The target is the small ribosomal subunit protein bS6 from bacteria, and the binder is a nanobody; residues are numbered sequentially along each chain.

Target sequence: MKQNLYETIIIIDPQLDQEKIEELVNKIQKIITDSGGSIRKVDQWGKKRMAYEIKKKQYGYYIYFFYESDGSVIDAIGKDFRLNEFILRDLTVKLDMKAVRQMEKGKIVDFRKFGRMNQNRMHRANA

Starting binder sequence: QVQLQESGGGLVQAGGSLRLSCKASGILIIVSFMTWYRQAPGKERELVALITGGPLDFTVDSVKGRFTISRDNVQNTVYLEMNNLKPEDTAVYYCNAYDLLTRESYWGQGTQVTVSS

The two are predicted to dock like this:
């Protein structure tokens, strides 16, 4: 089974209290591990002023997950994120080891091929 | 307005060390791919190192073991620690940010690194 490195960043409602934040973090970690993934790092980067508004908010609470998994985790996480009203935005970046080796050889990289972003919650609101 | 400001370049003897900084404003480095490039006189700009929104980083083979890319999320700043510098490392070093949310790319103005024999 091919294992990939993933980085997932979520931006959540900055008014969510710390207890609910920890519940969300624990839930996401469990989804990753239940999907056969392995957590390498979880960081709460905290409240940050965003460069542009998301859902009419100028601040978001940023949480970072670094993990290994096969591709099945993406569907599992995506399903959960779409149902969570407190997640303003989510981003998942997949790194393929072939692309990593090309970068290490000094080849200029087209970052458009490098990751997958999931921002469909805004489109769902319009559907 | 997105701005990238490189600093920390200068003149150093071979075998010496420098730390370059790239302070970003108008963009958050935690949702960006941050890259160091360099351009020596008469040559094309080349990749040096990249760091993702997390701790995952890469360096090219010619500088592996000597250069380290890192970041400080609080200061919204990316660093390039350069050790055991060689004359062939002489170049203008540029910071690039690729914003994953907007899919737009931004460049700094560059900082000169000169390594003397």
């Amino acid at each position: 089974m091919k294992q990939n490195l993933y980085e997932t960043i979520i931006i959540i409602d900055p008014q969510l209290d710390q207890e609910k934040i920890e519940e969300l973090v624990n839930k996401i970690q469990k989804i990753i591990t239940d999907s056969g993934g392995s957590i390498r790092k979880v960081d709460q980067w905290g409240k940050k002023r965003m460069a542009y508004e998301i859902k009419k908010k100028q601040y978001g609470y940023y949480i970072y997950f670094f993990y290994e998994s096969d591709g099945s985790v993406i569907d599992a996480i995506g399903k959960d994120f779409r149902l969570n009203e407190f997640i303003l935005r989510d981003l998942t970046v997949k790194l393929d080891m072939k692309a990593v080796r090309q970068m290490e050889k000094g080849k200029i990289v087209d970052f458009r091929k490098f990751g997958r972003m999931n921002q469909n919650r805004m489109h769902r609101a319009n559907a | 307005q997105v701005q990238l400001q490189e600093s920390g370049g200068g003149l150093v003897q071979a075998g010496g060390s420098l730390r370059l900084s790239c302070k970003a404003s108008g963009i958050l480095i935690i949702v960006s791919f941050m890259t160091w490039y360099r351009q020596a006189p008469g040559k094309e700009r080349e990749l040096v190192a990249l760091i993702t929104g997390g701790p995952l980083d890469f360096t090219v083979d010619s500088v592996k073991g000597r250069f380290t890319i890192s970041r400080d999320n609080v200061q919204n700043t990316v660093y390039l620690e350069m050790n055991n510098l060689k004359p062939e490392d002489t170049a203008v070093y540029y910071c690039n940010a690729y914003d994953l949310l907007t899919r737009e790319s931004y460049w700094g103005q560059g900082t000169q690194v000169t390594v003397s024999s």

Everything reported here, structures and outcomes alike, comes from computation, and none of it has been measured at the bench.

The first candidate carries Phe33Tyr in the binder's CDR1. The substitution keeps the aromatic ring and adds a hydroxyl group. Does that help or hurt?

Result: Phe33Tyr is predicted to be beneficial, and it becomes part of the template. Phe33 packs against Val93 and Phe111 of the target, while Tyr33 leans on the target's Phe114. Some CDR2 contacts disappear, including Thr52 with Glu7 and Leu56 with Phe66 and Leu95. A likely reason for the gain is that tyrosine stays aromatic while adding polarity, in a pocket that holds both greasy residues and the acidic Glu7.

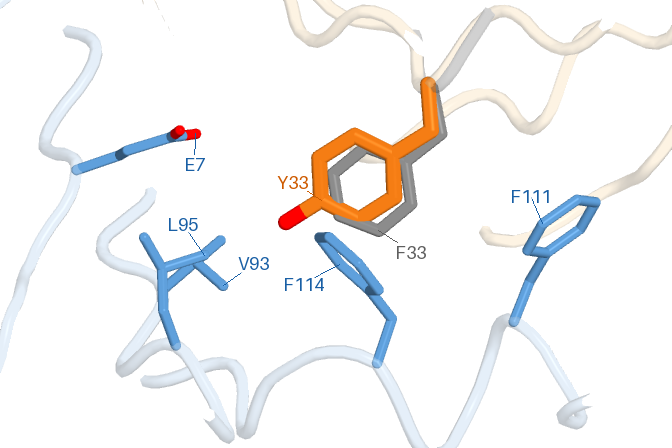
Phe33Tyr in close-up, with the old side chain in gray, the new one in orange and target residues Glu7, Val93, Leu95, Phe111 and Phe114 in blue. Here and below, any dashes link polar atoms that lie close in one sampled model; some don't hold up in repeat predictions, and the text doesn't count them.

Next, two CDR3 positions change together: Asp99Glu + Leu101Met. One lengthens an acidic side chain, and the other swaps a branched greasy side chain for a straighter, more flexible one. What does the pair do?

Result: the predicted effect is strongly positive, and both substitutions enter the template. Leu101 touches the target's Arg89 and Leu91; Met101 reaches Ile9, Ile11, Tyr52 and Leu91, and its backbone hydrogen-bonds to Gln119. Residue 99 has no steady target contact in either form. The wider greasy contact of Met101 may account for much of the gain, but the two changes are not separated here, so neither can be given the credit.

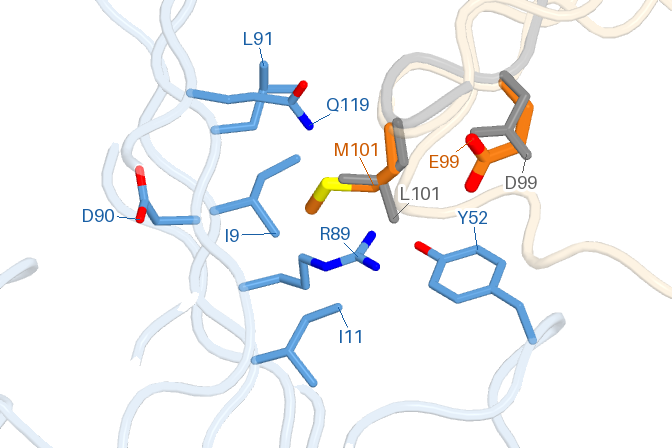
Asp99Glu + Leu101Met, drawn with target residues Ile9, Ile11, Tyr52, Arg89, Asp90, Leu91 and Gln119.

Would another greasy side chain serve equally well at that CDR3 position? The candidate is Met101Ile, which is shorter and branched.

Result: Met101Ile is expected to reduce affinity, so the template keeps Met101. Ile101 retains only its contact with the target's Tyr52, losing Ile9, Ile11, Leu91 and the backbone hydrogen bond to Gln119. Both side chains are hydrophobic, so the difference probably lies in methionine's length and flexibility.

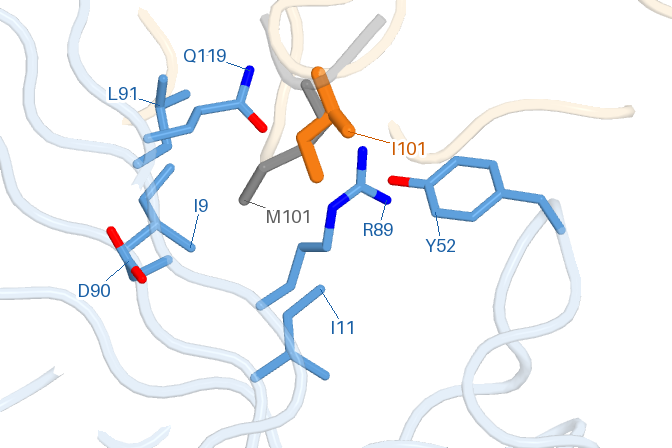
Met101Ile, shown beside target residues Ile9, Ile11, Tyr52, Arg89, Asp90, Leu91 and Gln119.

One position earlier in CDR3 sits Leu100. Does a larger, aromatic side chain, Leu100Phe, fill more of the surface to good effect?

Result: this candidate is computed to be strongly unfavorable and is set aside. Yet Phe100 gains local contacts, touching Leu91, Val93 and Met117 of the target where Leu100 touches only Leu91. Elsewhere, Tyr33 loses a hydrogen bond to the target's Glu7, and Ile30 and Tyr37 lose their contacts with Lys48 and Ile108. The bulkier ring may disturb its surroundings, though the contacts alone don't settle it.

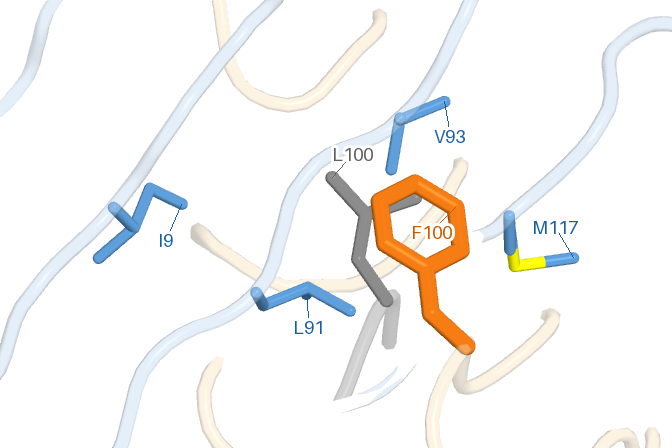
Leu100Phe, with target residues Ile9, Leu91, Val93 and Met117.

In CDR1, Ile30 lies close to aromatic residues of the target. Is Ile30Trp, with its broad ring system, a good match for them?

Result: a large loss of affinity is expected, and Ile30 stays in the template. Ile30 packs against Trp45, Lys48 and Tyr62 of the target; Trp30 keeps the first two but not Tyr62. Met101 also gives up Ile9 and picks up Arg89. Tryptophan's size is a plausible problem at this spot, since the larger side chain ends up with fewer partners.

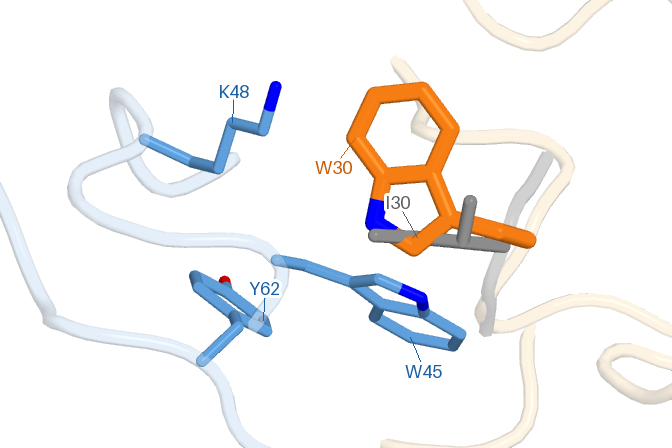
Ile30Trp, with target residues Trp45, Lys48 and Tyr62.

Gly54, in CDR2, has no side chain to offer. Can Gly54Leu turn that gap into useful greasy contact?

Result: the predicted effect is strongly negative, and the template is unchanged. Gly54 makes only light contact with the target's Glu7 and Tyr64, whereas Leu54 rests on Lys41. A greasy side chain gains little from a charged lysine, and the added bulk may be unwelcome where glycine takes up almost no room.

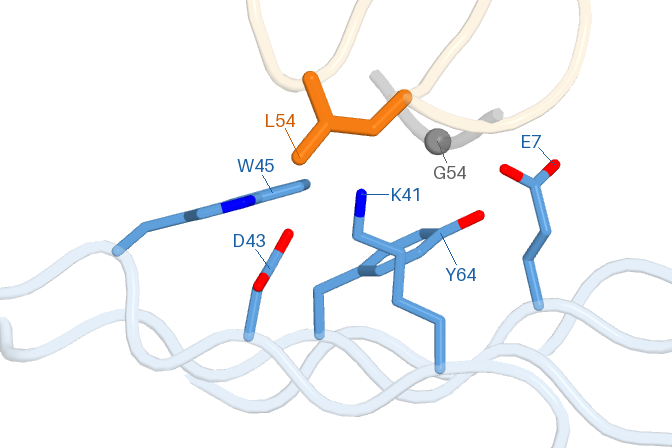
Gly54Leu, with target residues Glu7, Lys41, Asp43, Trp45 and Tyr64.

Ile27 sits at the start of CDR1, at the edge of the interface. What does the much larger Ile27Trp bring?

Result: Ile27Trp is predicted to be strongly deleterious and is not carried forward. Before and after, residue 27 only grazes the target's Ala51. Leu50 gains a contact with Phe114, while Ile30 and Tyr37 lose theirs with Lys48 and Ile108. These modest shifts don't explain so large a drop; all that can be said is that the extra bulk earns no new contact of its own.

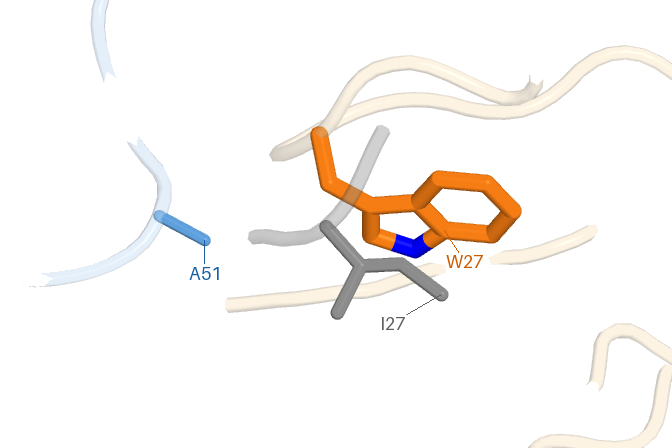
Ile27Trp, with target residue Ala51.

At the end of CDR2, Phe58 meets a helix of the target. Can a smaller polar side chain, Phe58Asn, do the job by hydrogen bonding instead?

Result: the substitution is computed to be unfavorable, and Phe58 remains. Phe58 packs on Val100, Met103 and Glu104 of the target. The Asn58 side chain does hydrogen-bond to the backbone of Met103, but it packs on that residue alone, and a backbone-to-backbone hydrogen bond between the binder's Asp61 and the target's Glu104 is lost. One new hydrogen bond probably does not repay the lost hydrophobic surface.

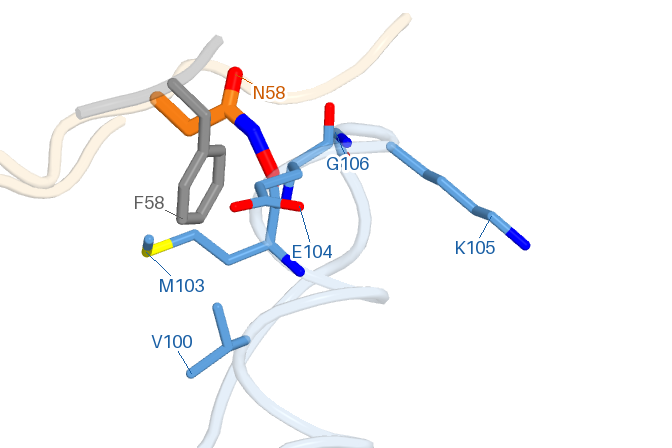
Phe58Asn, with target residues Val100, Met103, Glu104, Lys105 and Gly106.

Back in CDR3, Glu99 has no steady partner on the target. Is its charge dispensable, as Glu99Ile would test?

Result: affinity is expected to fall, so Glu99 stays. Ile99 finds no steady target contact either. Around it, Tyr33 loses Phe111 and Thr102 loses Tyr52, while Thr35 gains Phe111 and Tyr98 gains Met117. The contacts give no clear cause; a greasy side chain without a greasy partner is one possible cost.

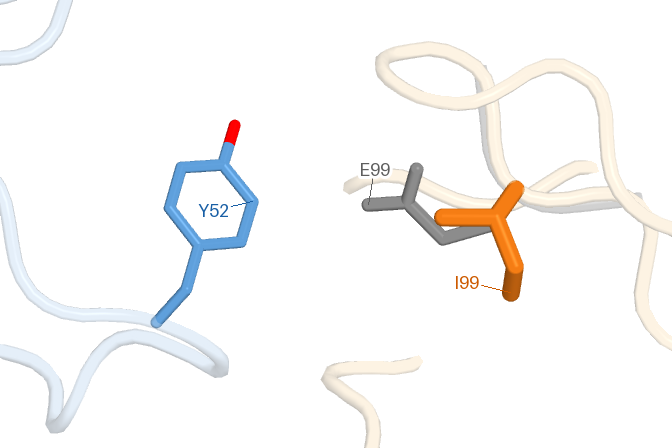
Glu99Ile, with target residue Tyr52.

Nearby, the CDR3 residue Tyr98 faces a helix that includes the basic Arg112. Does an acidic side chain, Tyr98Asp, exploit that?

Result: Tyr98Asp is predicted to be deleterious, and the template keeps its tyrosine. Tyr98 packs on both Phe111 and Arg112 of the target; Asp98 touches only Phe111, and no salt bridge to Arg112 appears. The small charged side chain likely gives up aromatic surface without gaining an ionic partner.

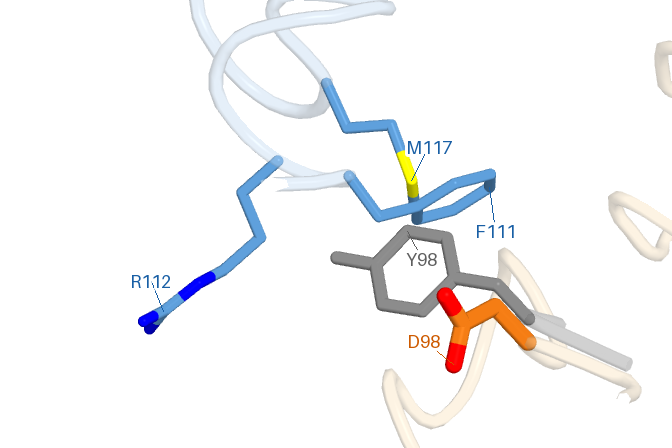
Tyr98Asp, with target residues Phe111, Arg112 and Met117.

How much does the side chain at position 33 matter? Tyr33Gly removes it altogether.

Result: the predicted effect is strongly negative, and Tyr33 is retained. In the template, Tyr33 hydrogen-bonds to the target's Glu7 and packs on Phe111 and Phe114. With glycine, the model cannot place the residue with confidence. Glycine has no side chain to replace either the polar or the aromatic contacts, which fits the size of the loss.

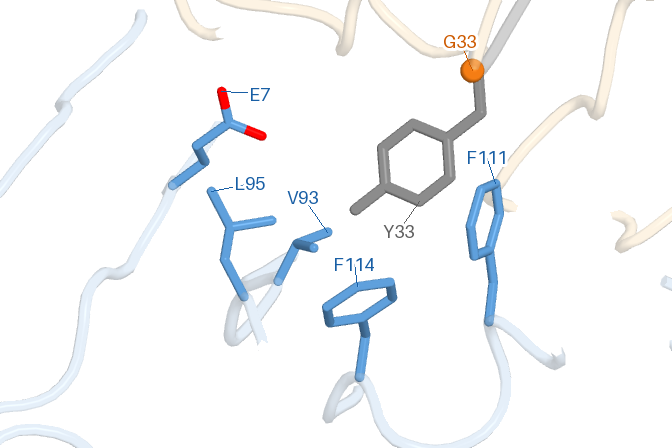
Tyr33Gly, with target residues Glu7, Val93, Leu95, Phe111 and Phe114.

Position 54 in CDR2 can also take a compact, rigid residue. How does Gly54Pro fare?

Result: this candidate is expected to reduce affinity, and Gly54 stays. Pro54 actually touches more of the target than glycine does, packing on Lys41, Trp45 and Tyr64, while Ile30 loses Lys48. More contact has not meant a better prediction here. Proline's rigidity might be the cost, but the contacts do not show it.

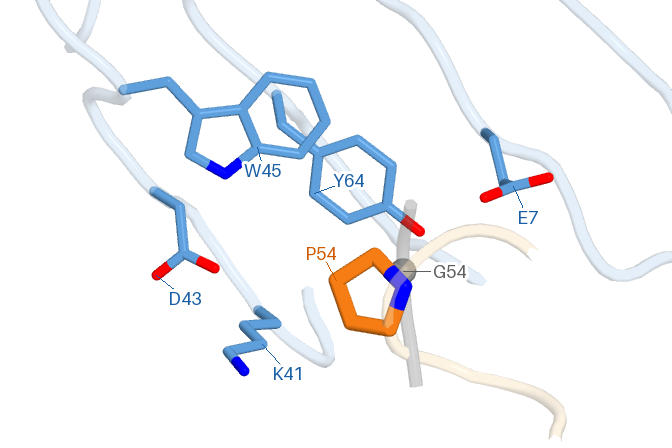
Gly54Pro, with target residues Glu7, Lys41, Asp43, Trp45 and Tyr64.

Leu50 opens CDR2 amid the target's greasy residues. What if it becomes polar, as in Leu50Asn?

Result: Leu50Asn is computed to be unfavorable and is dropped. Leu50 packs on Met103 and Phe111 of the target, but Asn50 merely brushes Phe111. A polar amide is probably a poor substitute for a hydrophobic side chain between these two partners.

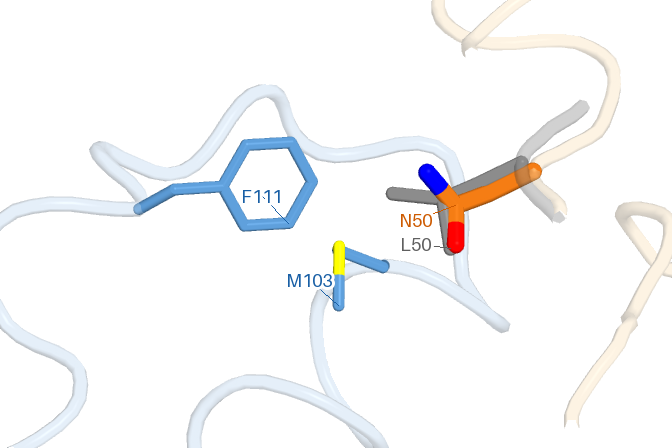
Leu50Asn, with target residues Met103 and Phe111.

Since the target's Glu7 is acidic, does a positive charge at CDR1 position 33, Tyr33Arg, improve on tyrosine?

Result: the change is predicted to be roughly neutral, so the template keeps Tyr33. Arg33 forms a salt bridge with Glu7 and still packs on Phe114, but loses Phe111. The ionic contact may roughly offset the lost aromatic packing.

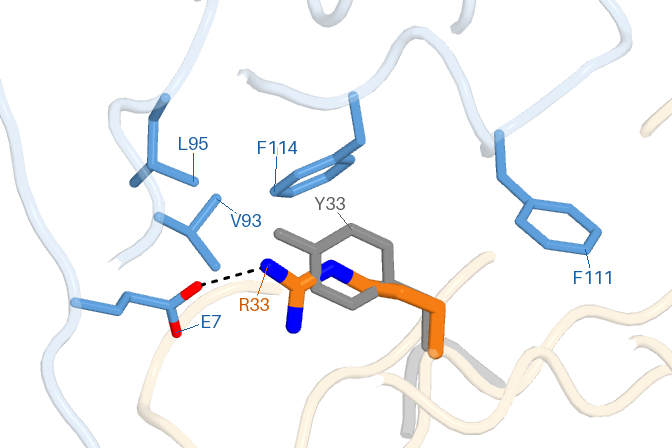
Tyr33Arg, with target residues Glu7, Val93, Leu95, Phe111 and Phe114.

Thr52, in CDR2, also lies near Glu7. Is another small polar side chain, Thr52Asn, any different?

Result: Thr52Asn is predicted to be beneficial and joins the template. Thr52 barely meets the target's Glu7, whereas Asn52 hydrogen-bonds to it. Tyr33 gives up its own hydrogen bond to Glu7, and Leu56 gains Phe114. Asparagine's polar amide seems better suited than threonine to this acidic neighbor.

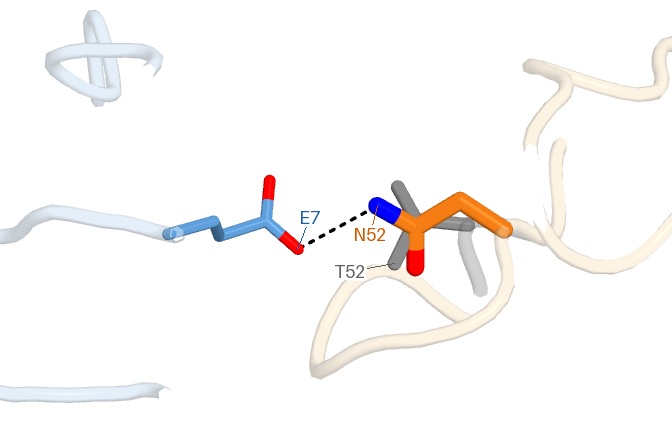
Thr52Asn, with target residue Glu7.

The best design overall is this last template, which carries Phe33Tyr, Asp99Glu, Leu101Met and Thr52Asn and is predicted to be far better than the start.

Final binder sequence: QVQLQESGGGLVQAGGSLRLSCKASGILIIVSYMTWYRQAPGKERELVALINGGPLDFTVDSVKGRFTISRDNVQNTVYLEMNNLKPEDTAVYYCNAYELMTRESYWGQGTQVTVSS

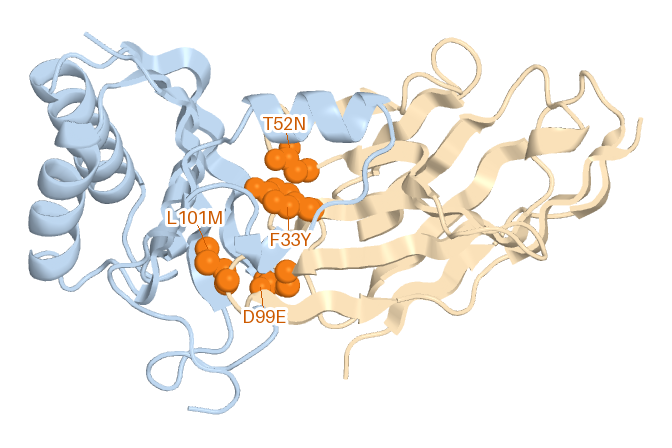
The whole final complex, with the target in pale blue, the binder in pale orange and the side chains that differ from the start as orange spheres.

What does this target want from a binder? The predictions favor a mostly greasy surface with a few well-placed polar groups. Leucine at 50, phenylalanine at 58 and tyrosine at 98 face Met103, Phe111 and their neighbors, and the polar or charged replacements tried there are all expected to weaken binding. Position 101 favors a long, flexible hydrophobic side chain: methionine is preferred to isoleucine, though its advantage over leucine was seen only alongside Asp99Glu. Near Glu7, position 33 needs a substantial side chain with polar character, tyrosine or arginine, and position 52 favors asparagine. Position 99 favors glutamate over isoleucine, for reasons the contacts leave open. Extra bulk is best avoided at 27, 30 and 100, where large aromatics are predicted to do badly, and glycine is favored at 54 over both leucine and proline. Above all, a longer list of contacts is no guarantee of a better prediction.